User: My target is a histidine kinase from Butyricimonas, possibly just one domain: MNGIDLDINILRQNIAFIREEITRITTIKEQLETNPGARSDDSTQILKTYGEILSNLRFLLRHEYDAELI

The starting minibinder is: MKEEEEEEEEEEEEEELERIARLLAKLRRVARKALAELRELKKLLLRRSGGNNGIEIRRLEELESRIRGRLEKFARQYERLEERLERARRRQ

Modelled complex:
């Protein structure tokens, strides 16, 4: 087994980490959306920020890692 | 003949290493951006009046900790890849 196979496995581990973080952040955002206080101005900004984080992480996985590792 | 096959394999390995390094660098940038956004979000929660934010702050700190720990791992992985690329380039 050469060093390239090891590096690819490292990238796969990093992809799995990012997918786990997307799941965790999605769960937090959904819980905030169903909370009775979700209509406040502060909650709106919090939800928007979580959405931006998710958008960036999902975009990365679609364009950079899934296309090259699958 | 064998020398040509070995040179082609080394060039293909160098190209693959460069691609892997670029992917790792992009992952590092996105993770750094996420960490910065989480820190700004924590500041918003700390300034919010009238709310009990302790659980939300702990969730953010847990996310922060996981992402920061992974960024440290990325830095070590990137250093190892750069060393391998440097060695491969010297063979030329």
């Amino acid at each position: 087994m050469n060093g390239i196979d090891l590096d690819i496995n490292i990238l796969r581990q990093n992809i799995a980490f990012i997918r786990e973080e997307i799941t965790r952040i999605t769960t937090i955002k959904e819980q905030l959306e169903t909370n009775p206080g979700a209509r406040s101005d502060d909650s709106t900004q919090i939800l928007k920020t979580y959405g931006e984080i998710l958008s960036n992480l999902r975009f990365l996985l679609r364009h950079e890692y899934d296309a090259e590792l699958i | 003949m064998k020398e040509e096959e070995e040179e082609e394999e080394e060039e293909e390995e160098e190209e693959e290493l460069e691609r892997i390094a670029r992917l790792l660098a992009k992952l590092r940038r996105v993770a750094r951006k996420a960490l910065a956004e989480l820190r700004e979000l924590k500041k918003l929660l700390l300034r919010r009046s009238g709310g009990n934010n302790g659980i939300e702050i702990r969730r953010l700190e847990e996310l922060e900790s996981r992402i920061r720990g992974r960024l440290e791992k990325f830095a070590r992985q990137y250093e190892r890849l750069e060393e391998r690329l440097e060695r491969a380039r010297r063979r030329q």

How does it sit?

Expert: Two binder helices lie against a mostly helical surface. The first runs from target I4 and L11 past Y65 to I53 and I46. The second follows target I28, F17, N14 and D7. All structures and binding outcomes here are computed, not measured.

User: What happens with binder edits L23→E, R59→E, L60→K and L81→I?

Expert: This candidate ranks lower than the start. The original residues touch target L11, I28, Y50 and D7 respectively, and no reliable pose emerges afterward. Charging two packing leucines may be costly, but neither edit is isolated.

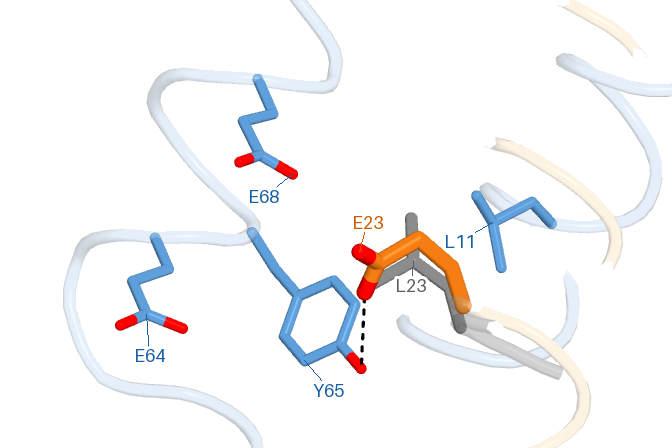
Binder L23→E, old side chain gray and new orange, is shown with target L11, E64, Y65 and E68 in blue. Each close-up shows one of several predicted models, with close polar atoms joined by dashes; the text follows the consensus of the predictions, so the two can differ.

User: And E16→L, L38→F, I67→P and F74→Y?

Expert: They come out behind the start. The former contacts with target I4, I53, F17 and N14 give way to an uncertain placement. Proline could disrupt the second helix, though any of the four may contribute.

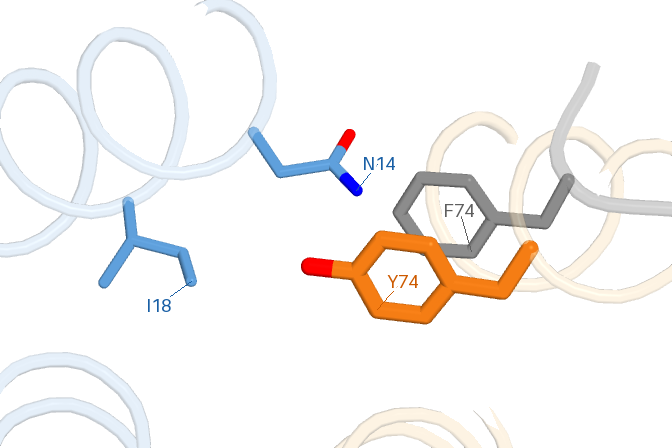
Binder F74→Y is shown beside target N14 and I18.

User: What about R70→G alone?

Expert: It ranks about level, so the start stays. This second-helix position loses its hydrogen bond to target N14 and most contact with F17. Binder F74 now meets that ring, perhaps compensating.

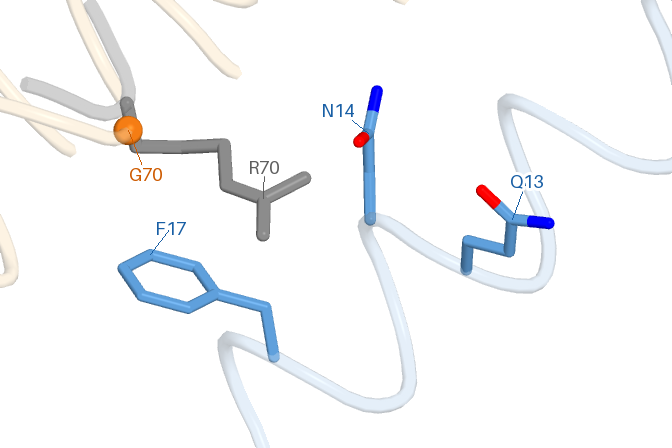
Binder R70→G appears with target Q13, N14 and F17.

User: How does E37→A fare?

Expert: It ranks lower, without a dependable pose. In the first helix, E37 rests against target I53, near the like-charged E52. Removing that repulsion might seem helpful, but the glutamate's packing may matter more.

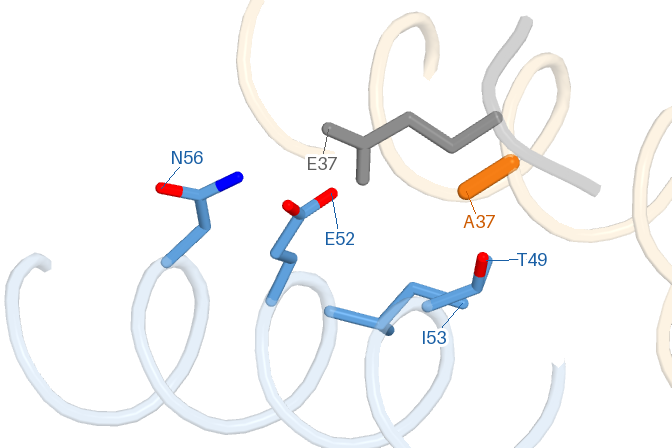
Binder E37→A is drawn with target T49, E52, I53 and N56.

User: Suppose the edits are E16→L, K26→Y, L60→A and R66→Y?

Expert: The prediction puts them behind the start. Binder K26 and R66 originally form salt bridges with target E64 and E21, which tyrosine cannot replace. The new pose is uncertain, as is each edit's share.

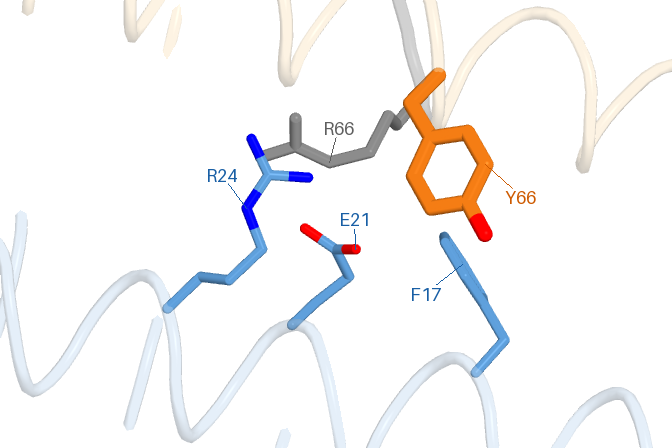
Binder R66→Y appears beside target F17, E21 and R24.

User: What of L17→K, L23→I, L41→Y and R70→M?

Expert: This candidate ranks lower and cannot be placed reliably. The three first-helix leucines originally cover hydrophobic target residues, including I4, L11 and I46. Added charge or bulk may fit poorly there.

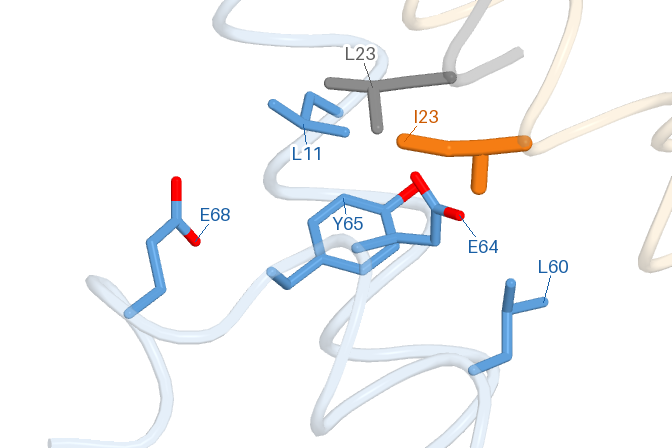
Binder L23→I is shown with target L11, L60, E64 and Y65.

User: And R66→D?

Expert: It comes out behind, with no settled pose. The second-helix arginine pairs with target E21 and lies against F17 and R24. Aspartate is shorter and would plausibly repel that glutamate.

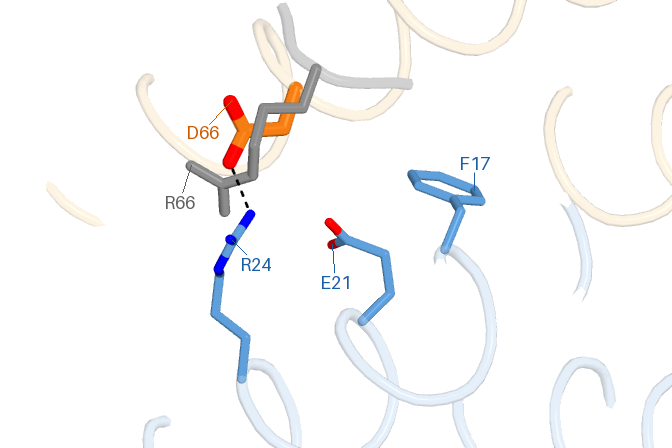
Binder R66→D is drawn with target F17, E21 and R24.

User: What does binder L60→F do?

Expert: The design ranks lower. Leucine on the second helix meets target Y50, whereas phenylalanine leaves the placement unresolved. The larger, rigid ring may not fit.

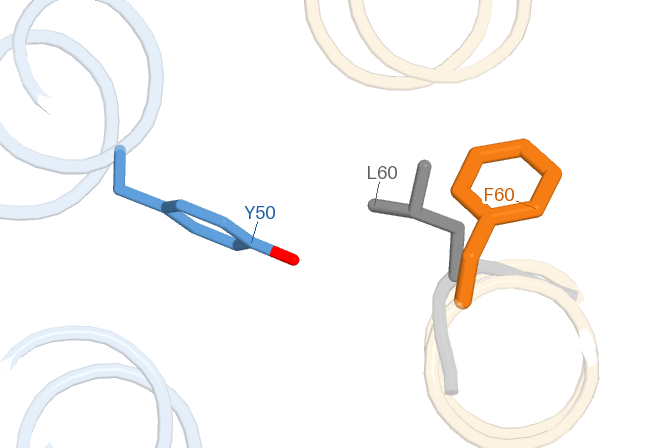
Binder L60→F appears next to target Y50.

User: How about L17→Q, L23→Q, L60→D and R70→K?

Expert: These rank below the start, with no trustworthy pose. Polar side chains replace leucines that touch target I4, L11 and Y50, probably sacrificing hydrophobic packing, although the effects cannot be separated.

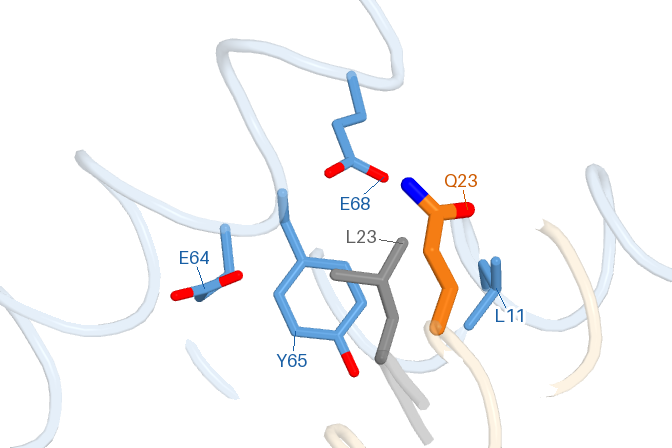
Binder L23→Q, laid onto the earlier design's pose, is shown with target L11, E64 and Y65.

User: And L23→I by itself?

Expert: It ranks higher and becomes the best design so far. This first-helix position keeps target L11 and Y65, including the backbone hydrogen bond to Y65, but stops touching E64. Those contacts do not explain the gain.

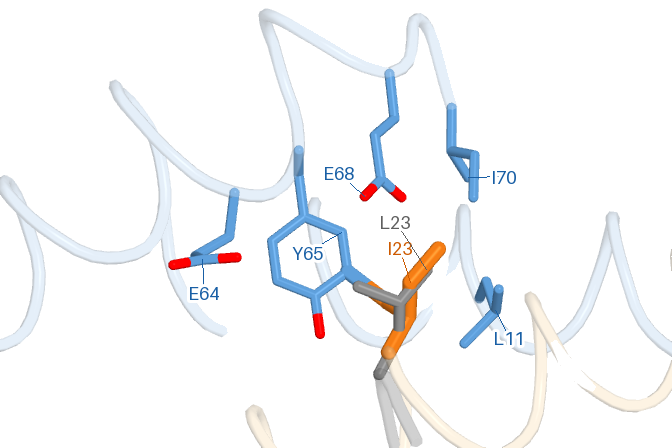
Binder L23→I appears with target L11, E64, Y65 and E68.

User: Building on that, what about L27→I?

Expert: It comes out far ahead and is carried forward. Leucine touches target L60 and Y65, while isoleucine keeps the former and reaches N14, I15 and I18. Along the same first helix, binder L24 gains target N14 and binder A34 gains target I53, though some contacts elsewhere disappear. Branching nearer the backbone may seat the helix more snugly.

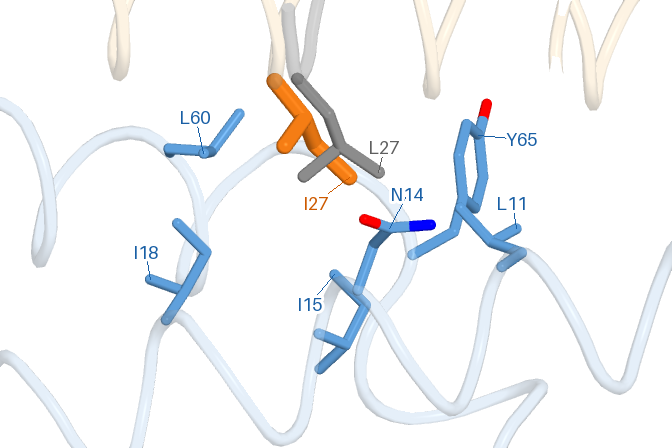
Binder L27→I is drawn with target N14, I15, I18, L60 and Y65.

User: What does the same swap do as L41→I?

Expert: The ranking hardly moves, and the edit is not kept. This first-helix position trades target Q45 for Y50 while holding I46 and T49, so either hydrophobic shape seems acceptable.

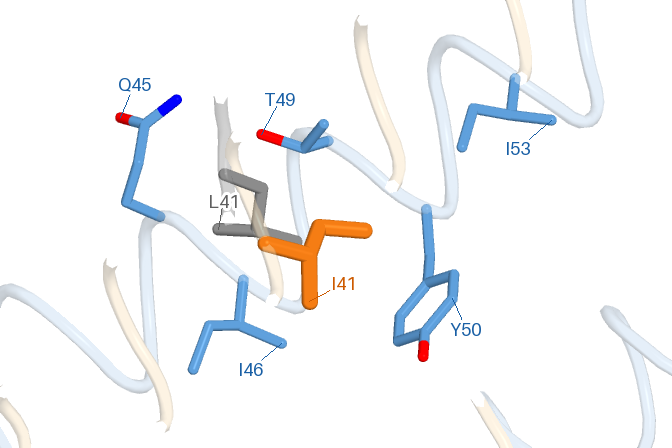
Binder L41→I appears with target Q45, I46, T49 and Y50.

User: And R66→N?

Expert: It ranks lower than the best design so far. Asparagine loses the salt bridge to target E21 and scarcely reaches R24. Together with the aspartate result, this suggests that length and positive charge are useful here.

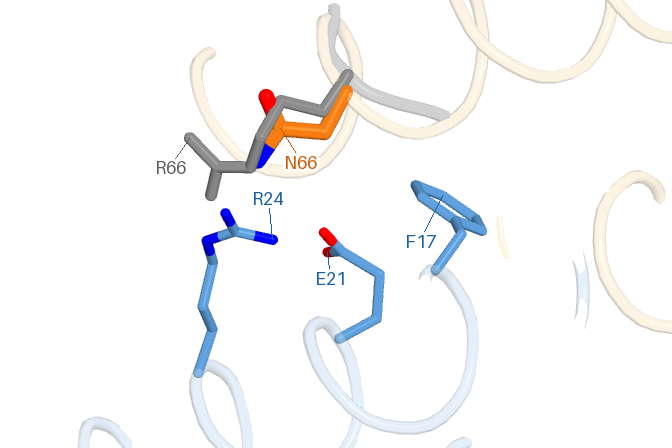
Binder R66→N is shown beside target F17, E21 and R24.

User: How do L63→V, R70→L, F74→L and R84→K fare?

Expert: These second-helix edits come out far behind. Valine keeps target I25 but loses R24 and Y50. Binder L70 still meets target F17, binder L74 stays marginal, and binder K84 retains the salt bridge to target D7. Valine's shorter reach is a possible cause, but it is not isolated.

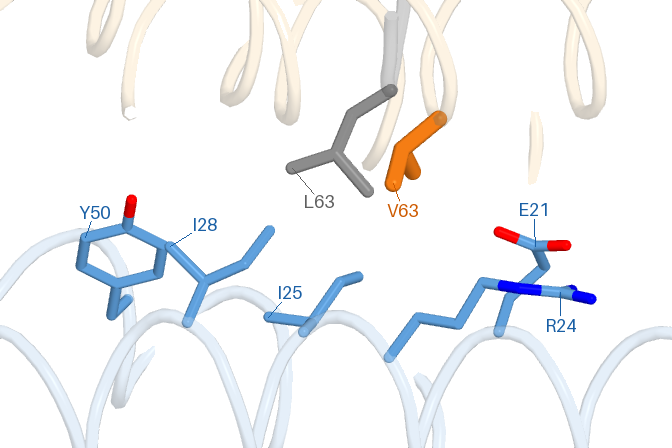
Binder L63→V is drawn with target R24, I25, I28 and Y50.

User: What about E13→F?

Expert: It ranks about the same and is left out. Glutamate only grazes target I4, while phenylalanine lies against G3 and I4. Extra packing this early in the first helix apparently adds little.

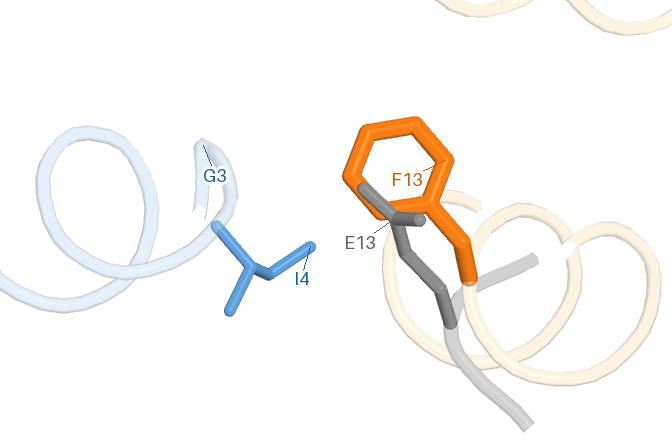
Binder E13→F appears beside target G3 and I4.

User: How does L38→A do?

Expert: It comes out roughly even with the best design so far, which keeps its leucine. That first-helix side chain lies against target Y50 and I53, whereas alanine only brushes I53. Binder L63 also loses target Y50 and binder I67 loses target F17, but a new hydrogen bond from binder E56 to target Y50 may help offset the losses.

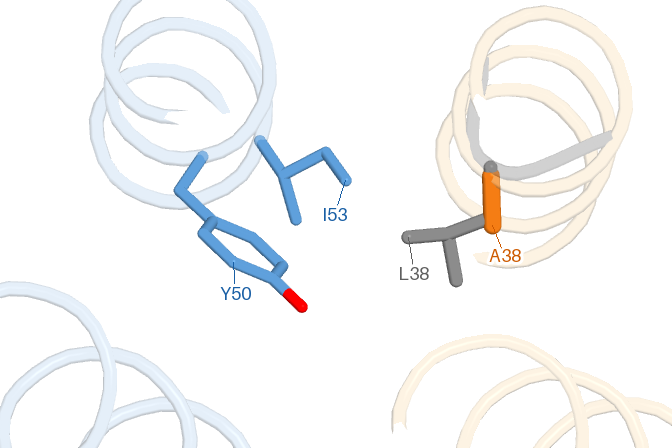
Binder L38→A is drawn with target Y50 and I53.

User: And I20→N?

Expert: That candidate ranks far lower. Isoleucine rests against target I4 and D7, but asparagine makes only glancing contacts, and neighboring binder L17 loses both those partners too. A polar side chain probably loosens this stretch of the first helix.

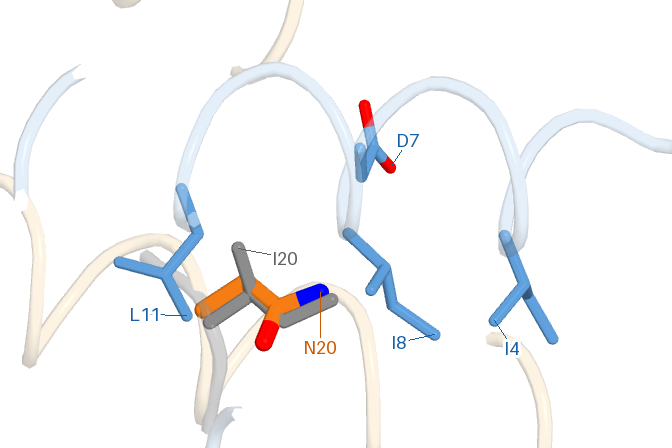
Binder I20→N is shown with target I4, D7, I8 and L11.

User: What happens with E16→I, I23→M, I67→F and A75→Q?

Expert: Together they come out ahead, and all four are kept. Binder I16 still touches target I4. Methionine adds target L60 and E64 to L11 and Y65, while phenylalanine adds target E21 to F17. Binder Q75, like the alanine, makes no lasting contact. Binder R19 gains a salt bridge to target D66 as binder K26 loses its own to target E64. Broader packing may explain the gain, but no single edit can be credited.

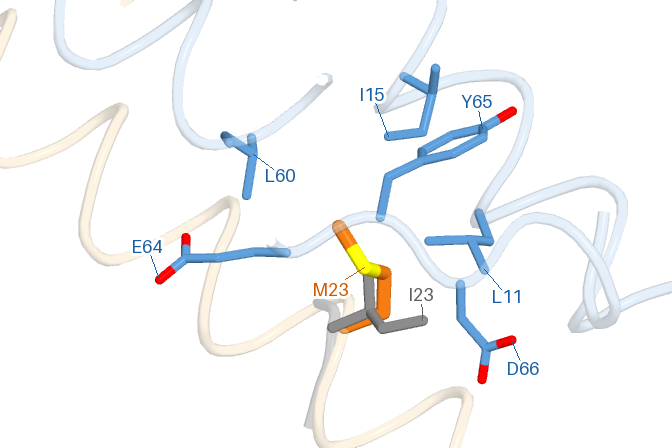
Binder I23→M is drawn with target L11, L60, E64 and Y65.

User: And K26→A?

Expert: The prediction is essentially unchanged, so lysine stays. Alanine largely gives up target E64, while binder I27, next along the first helix, regains target L60. The lysine contact seems dispensable.

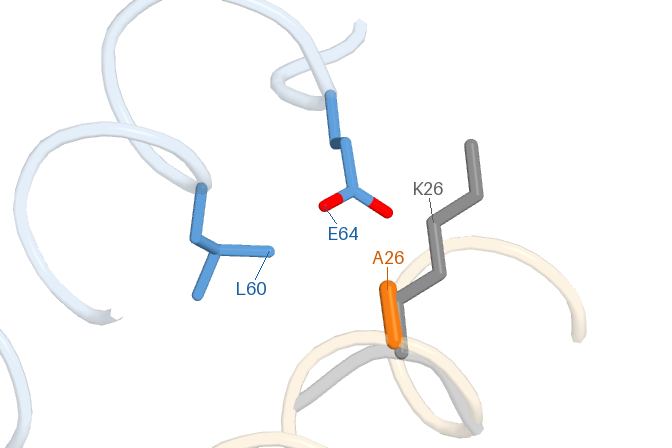
Binder K26→A appears with target L60 and E64.

User: Which design is best overall?

Expert: It carries E16→I, L23→M, L27→I, I67→F and A75→Q, and ranks far higher than the start, with a confidently predicted interface: MKEEEEEEEEEEEEEILERIARMLAKIRRVARKALAELRELKKLLLRRSGGNNGIEIRRLEELESRFRGRLEKFQRQYERLEERLERARRRQ

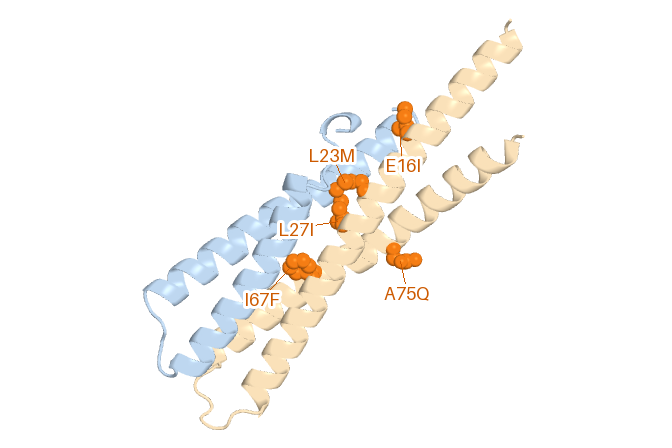
The whole complex shows the target in pale blue and the binder in pale orange, with side chains that differ from the start as orange spheres.

User: What does this target want from a binder?

Expert: The predictions favor hydrophobic packing along the binder's first helix, most clearly isoleucine at 27 against target N14, I15 and I18, and isoleucine at 20 near target D7 and I8. Binder position 23 suits isoleucine or methionine against target L11 and Y65, and binder position 41 accepts leucine or isoleucine.

On the second helix, they favor leucine at 60 against target Y50 and arginine at 66 paired with target E21. Support for binder L63 and F67 comes only from combined edits. Binder positions 13, 26, 38 and 70 each tolerate a substitution.

They argue against making binder position 20 polar, trimming 37 to alanine, enlarging 60 to phenylalanine, or placing a short neutral or acidic side chain at 66.